User: One face of the bacterial DNA repair protein RadA mixes exposed arginines with nonpolar helix side chains and a stretch of accessible backbone. How can a nanobody satisfy charge, shape and hydrogen bonding together?

The target is: MTASLEGSRPLLLEVQALLAAAFGNPRRTCVGVDPVRLAMLLAVLDRHAGVFALDQDVFVNAVGGMRLGEPASDLAVLLAVASSHRRQPLPPGLCVFGEVGLTGELRPAPRSDARLSEAARLGMKRVLLPTGPKQHALSARKLKDQLGVDVRLARNVGEALELAFG

The starting nanobody is: EVQLVESGGGVVQPGGSLRLSCAASGSIPSFYAMAWYRQAPGKQRELVALIDSDGGTYSADSVKGRFTISRVNAKDTVYLQMNSLRPEDTALYYCYMLQKEGDEYLTYWGQGTLVTVSS

The predicted pose of the binder on its target:
């Protein structure tokens, strides 16, 4: 799940990915996900996380016909692909958001506090997001104390993979 | 069948410049995105720069300010202008194309052109 902004309000969206052996030229099937962003995320996974998917067919779907049009959905797409590659499901109730840079760094999303609050309101058990300003740490402690939401902060793709699958 | 043909590689001194080109051969529709990847000896292949069909560009941090990807008026040819070359830019440079086919996207790779930066 990821929290994507539609106008002024965050919405939770599910992202699915499937990797399969390619026959001939690798294909990309993208529903609600920008194939240019996917290509960049696959390069990051290959270079910085040891997930070798450039030669595989990749299917990515934003469930419900919604479009993930912002960089803050990068982390969700990246983890969905990694989950398929490892054949290891992500934990239920996990919500993630954050931009992924070509060097494997994670960048905070705009209005991360609003996205975090919406994920908590809708019953997510764990939220994984980039390390950000001190305000994010305070909000995370408050939400954990009040709603029991497990908030995890990551600086890069490697940390995000460890926290998501650990 | 679409084939990508790279050219413009060679040997150059540090601080020098090279211009790589990549042309799609065959009868094809316009690309959705084209890119340059590189692979240094003993290293993983890495994305260097990408240009989409609307002219939007992306570059790896390691080459920002030095390498520029471009195209000429919706042709199926892209260029990589490489300035201020360094020894660590030595690699086999691959052209990559993402082509839309119905509801899917096909990827194509070129054979590569070698760039060597040395004294």

Advisor: Its CDR3 runs alongside target residues N25 to R28, pairing backbone with backbone. CDR1 and CDR2 cover target P35, V36 and M40, while the framework meets A43 and R47. All structures and outcomes here are predicted, not measured. Numbering is sequential along each chain, with no antibody scheme, and mutations are always in the binder.

User: What does E104->D/L106->M do?

Advisor: It is predicted to strengthen binding greatly, and becomes the best design so far. In CDR3, E104 forms a salt bridge with target R27. The shorter D104 keeps that bridge, rests against the arginine and adds a hydrogen bond to target T29. M106 lies on target R27 as leucine does, but also reaches N25. A shorter acid and a flexible nonpolar chain plausibly fit this stretch more closely, though their contributions cannot be separated.

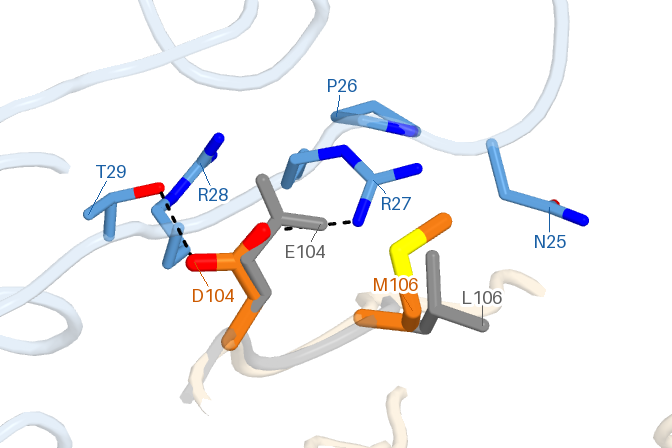
E104->D/L106->M beside target N25 to T29, with old side chains gray, new ones orange and target residues blue. Here and below, any dashes link polar atoms that lie close in one sampled model; the discussion ignores those that don't recur across predictions.

User: Building on that, what about Y32->T/Y58->N/Y105->I?

Advisor: This variant is computed to be very unfavorable. The tyrosines cover nonpolar target residues: Y32 in CDR1 meets P35 and V36, Y58 in CDR2 meets M40, and Y105 meets P35. The variant cannot be placed reliably, so lost coverage is only a possible explanation.

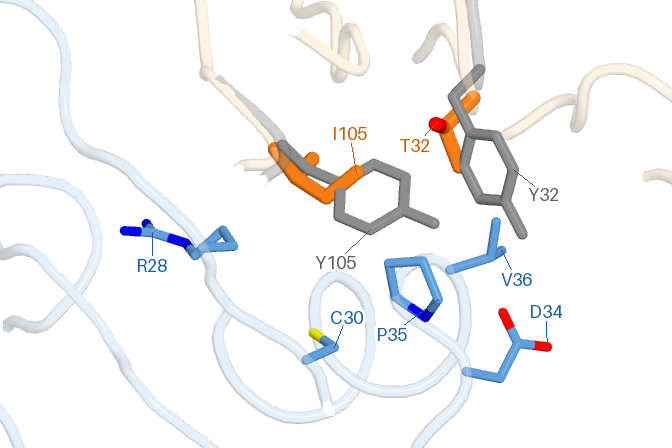
Y105->I and Y32->T near target R28, P35 and V36.

User: And Y32->N/Y96->I/M106->A?

Advisor: Predicted binding weakens sharply, leaving no dependable bound structure. Smaller side chains may sacrifice the contacts of Y32 with target P35 and V36, and of M106 with target N25 and R27. Y96 in CDR3 only grazes target A39, but its replacement could also matter.

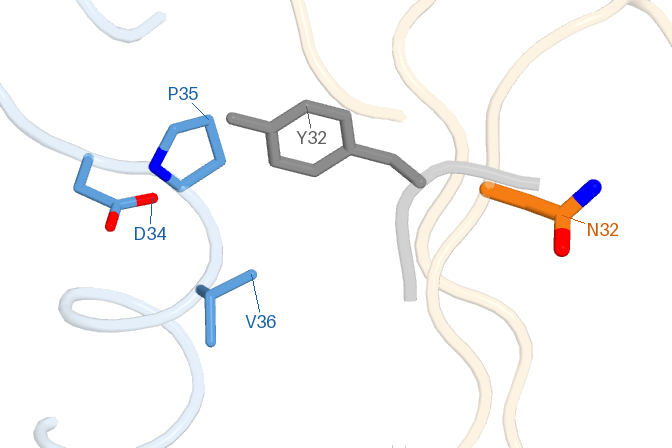
Y32->N, overlaid on the earlier pose, near target D34, P35 and V36.

User: How does Y58->L/Y96->S/Y105->D fare?

Advisor: It is computed to be strongly unfavorable. Beforehand, Y58 touches target M40, Y96 skims A39, and Y105 rests on P35 while pairing with the backbone of R28. No trustworthy arrangement emerges afterward, so the loss cannot be assigned to any one mutation.

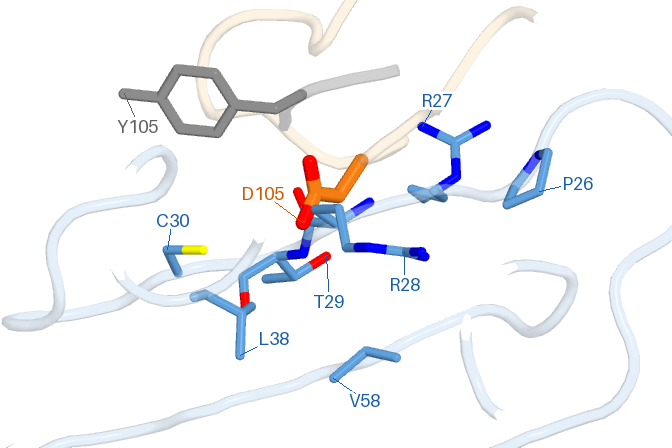
Y105->D, laid onto the earlier pose, beside target P26 to C30.

User: What happens with Y96->K/D104->E?

Advisor: The pair is predicted to weaken binding greatly, and its placement is uncertain. Returning to glutamate may forfeit the hydrogen bond from D104 to target T29. Lysine also swaps an aromatic ring for a charge near target A39, which could be costly if buried.

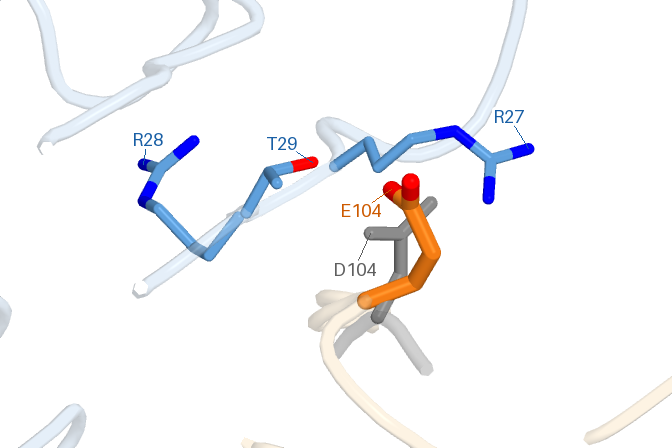
D104->E, overlaid on the earlier pose, with target R27, R28 and T29.

User: What about Y58->I/M106->E/T107->R?

Advisor: The computed effect is very unfavorable, with no reliable complex. Y58 covers target M40, and M106 covers N25 and R27. T107 hydrogen-bonds to the backbone of target P26 and lies against R28. An arginine there might crowd and repel R28, although the other mutations may share responsibility.

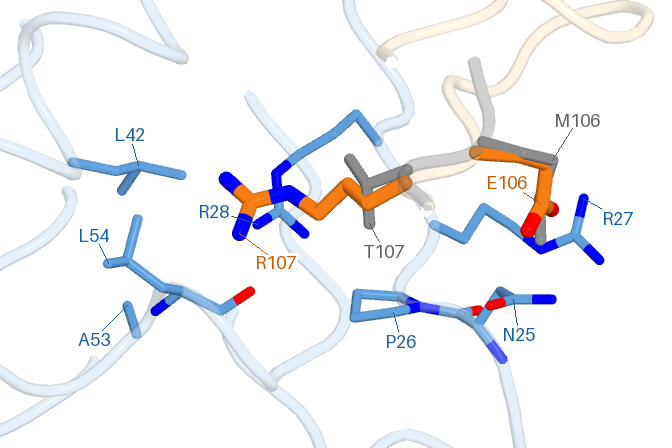
T107->R and M106->E, placed on the earlier pose, beside target N25 to R28.

User: And L50->Y/S59->R/Y108->R?

Advisor: Binding is expected to be much weaker. In CDR2, L50 contacts target V36 and S59 brushes L102, while Y108 in CDR3 meets target N25. The new contacts are unresolved, but extra bulk and positive charge may suit this arginine-rich surface poorly.

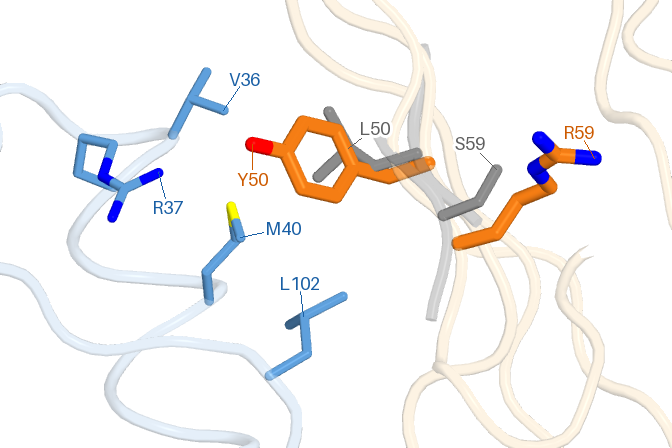
L50->Y and S59->R near target V36, R37, M40 and L102.

User: What comes of Y32->W/T107->V?

Advisor: This is computed to be favorable, and both mutations join D104 and M106 in the best design so far. W32 rests on target P35, without tyrosine's contact to V36. Valine gives up threonine's hydroxyl bond to target P26 but keeps the backbone pairing, and now nestles against P26 as well as R28. Binder W109 also gains a hydrogen bond to target D55. Valine is about threonine's size, so better nonpolar packing may repay the lost bond, but tryptophan could contribute too.

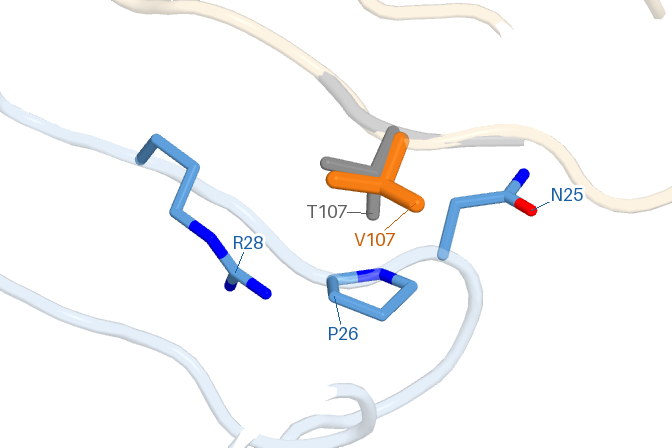
T107->V beside target N25, P26 and R28.

User: From there, what does A33->V/L50->D/Y108->F do?

Advisor: It is predicted to weaken binding severely, and no clear binding mode remains. A33 in CDR1 grazes target V36, L50 leans on it, and Y108 meets target N25. Putting aspartate beside a nonpolar valine is a plausible cost, though this variant does not isolate it.

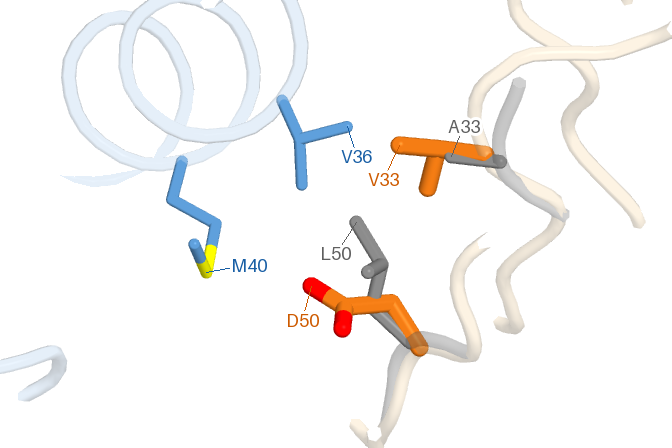
L50->D and A33->V, overlaid on the earlier pose, near target V36 and M40.

User: How about M106->S/V107->G?

Advisor: That is computed to be highly unfavorable, without a credible docked structure. M106 and V107 together cover target N25 to R28. Serine and glycine offer far less surface, and glycine may loosen the backbone that pairs with target P26.

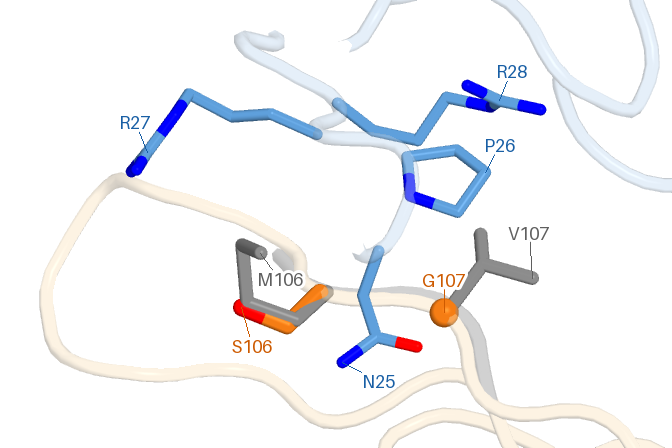
M106->S/V107->G, laid onto the earlier pose, along target N25 to R28.

User: And M106->G/V107->N at the same positions?

Advisor: Predicted binding again falls steeply, and the new contacts cannot be trusted. Glycine removes the side chain lying on target N25 and R27, while asparagine puts a polar amide where valine meets P26 and R28. Both variants suggest that this pair of positions benefits from nonpolar packing.

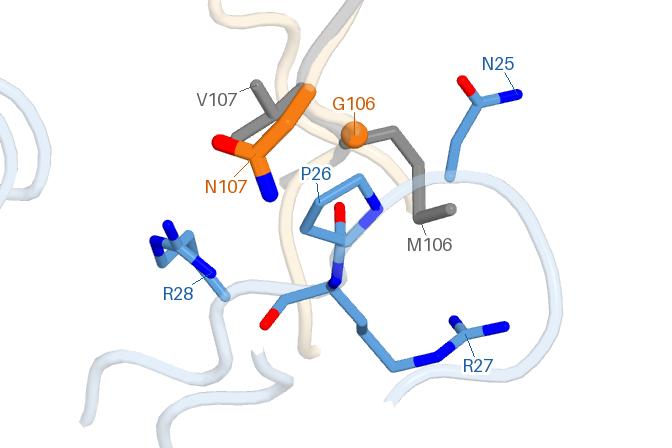
M106->G/V107->N, placed on the earlier pose, along target N25 to R28.

User: What does Y58->H/D104->N give?

Advisor: Predicted binding is essentially unchanged, so the best design so far stays. H58 contacts target M40 as tyrosine does, though binder L50 loses touch with V36. N104 gives up the salt bridge but still lies against target R27 and hydrogen-bonds to T29. This suggests that length and hydrogen bonding may matter more than charge at 104, unless histidine offsets a loss.

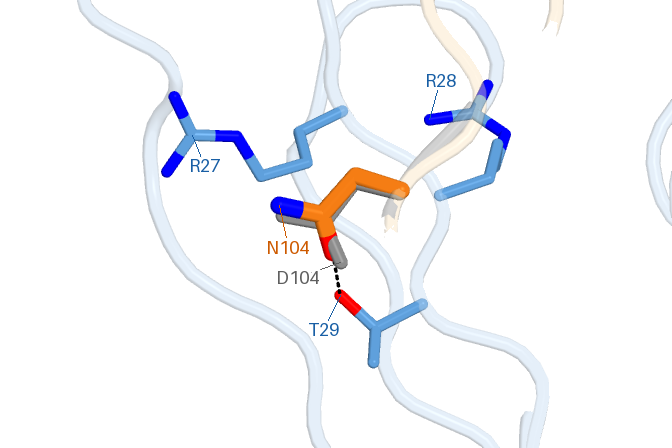
D104->N with target R27, R28 and T29.

User: What about Y105->W/V107->W?

Advisor: The result is computed to be very unfavorable. Y105 sits on target C30 and P35, V107 sits on P26 and R28, and both pair with the target backbone. Two large indole rings may not fit that close pairing, but there is no reliable structure to confirm it.

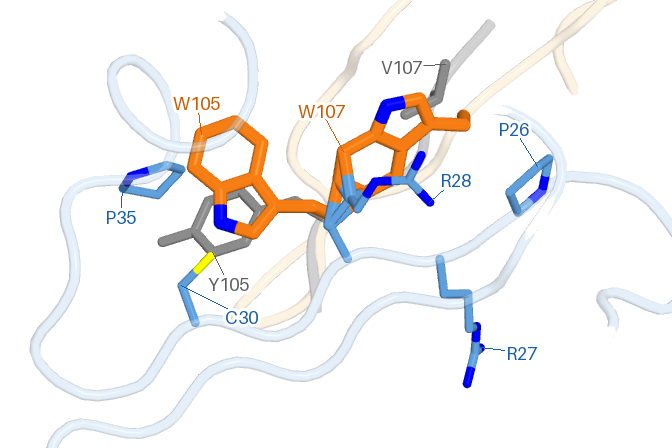
Y105->W/V107->W near target P26, R28, C30 and P35.

User: And D52->V/Y105->H?

Advisor: This variant is predicted to weaken binding greatly. In CDR2, V52 settles against target V36, which aspartate only brushes. H105 keeps the backbone bond to target R28 and the contact with P35, but loses C30. Elsewhere, binder W32 leaves target P35, and binder Q44 loses its backbone hydrogen bond to target R47. The interface may have shifted, though these changes do not clearly explain so large a loss.

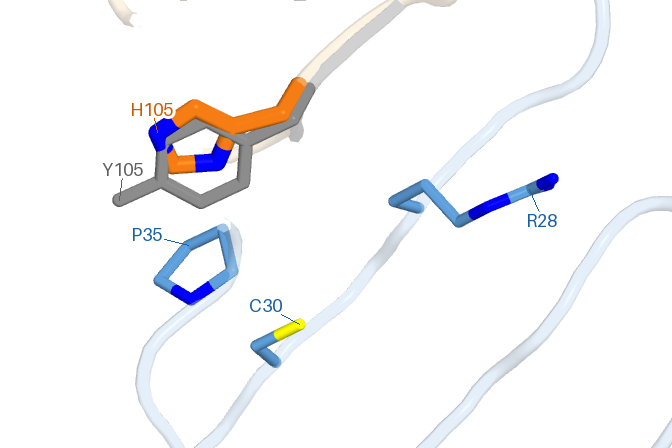
Y105->H beside target R28, C30 and P35.

User: What happens with Y58->Q/Q99->L/Y105->D?

Advisor: It is predicted to strengthen binding, and all three mutations are kept. Q58 preserves the contact with target M40, while position 99 in CDR3 has no steady target contact before or after. D105 retains the backbone bond to target R28 and trades C30 and P35 for contact with that arginine, where a negative charge plausibly helps, although no salt bridge appears. Binder L98 also reaches target R28, binder L50 leaves V36, and binder D61 no longer sits near the like-charged target E105. Y105->D also occurs in an earlier, strongly unfavorable variant, so the surrounding mutations evidently matter.

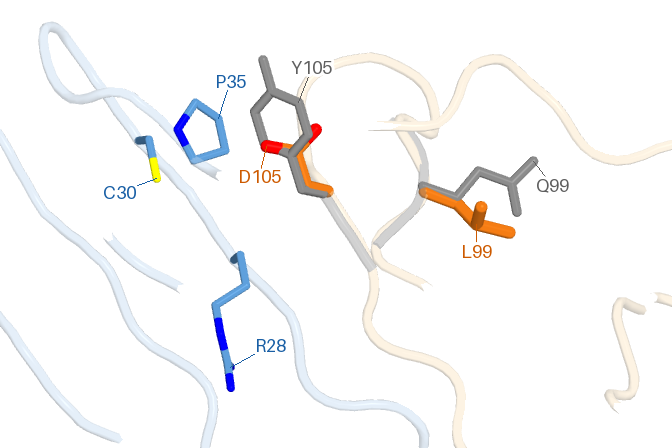
Y105->D and Q99->L, with target R28, C30 and P35.

User: Which design is best overall?

Advisor: The one carrying Y32->W/Y58->Q/Q99->L/E104->D/Y105->D/L106->M/T107->V. It is predicted to bind far more strongly than the start, with a confidently modelled interface.

Its sequence is: EVQLVESGGGVVQPGGSLRLSCAASGSIPSFWAMAWYRQAPGKQRELVALIDSDGGTQSADSVKGRFTISRVNAKDTVYLQMNSLRPEDTALYYCYMLLKEGDDDMVYWGQGTLVTVSS

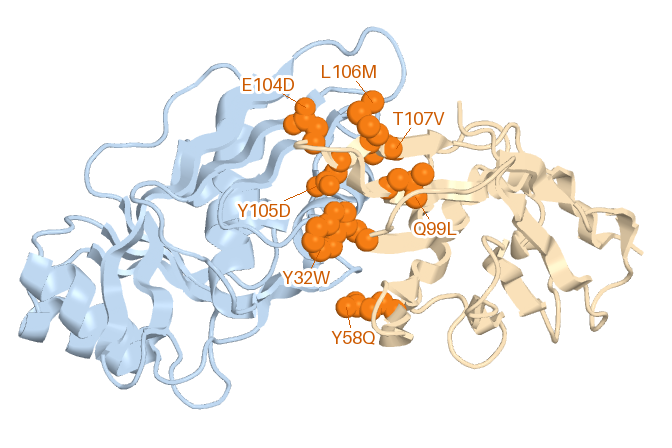
The final complex, with the target pale blue, the binder pale orange and side chains that differ from the start as orange spheres.

User: What does this target want from a binder?

Advisor: The predictions favor a CDR3 whose backbone at 105 and 107 pairs with target R28 and P26. They favor a short hydrogen-bonding side chain at 104 for target R27 and T29, a flexible nonpolar one at 106, and a compact branched one at 107. Position 105 accepts tyrosine or, in suitable company, aspartate.

Around that core, they favor an aromatic residue at 32 over target P35, while tyrosine, histidine or glutamine at 58 can meet target M40. The unchanged framework adds packing on target A43 and salt bridges from R45 to target D55 and from E46 to target R47.

They disfavor stripping down 106 and 107, placing bulky residues at 107, shrinking 32, and replacing L50 or Y96. Those warnings all come from combined mutations, so each remains an inference.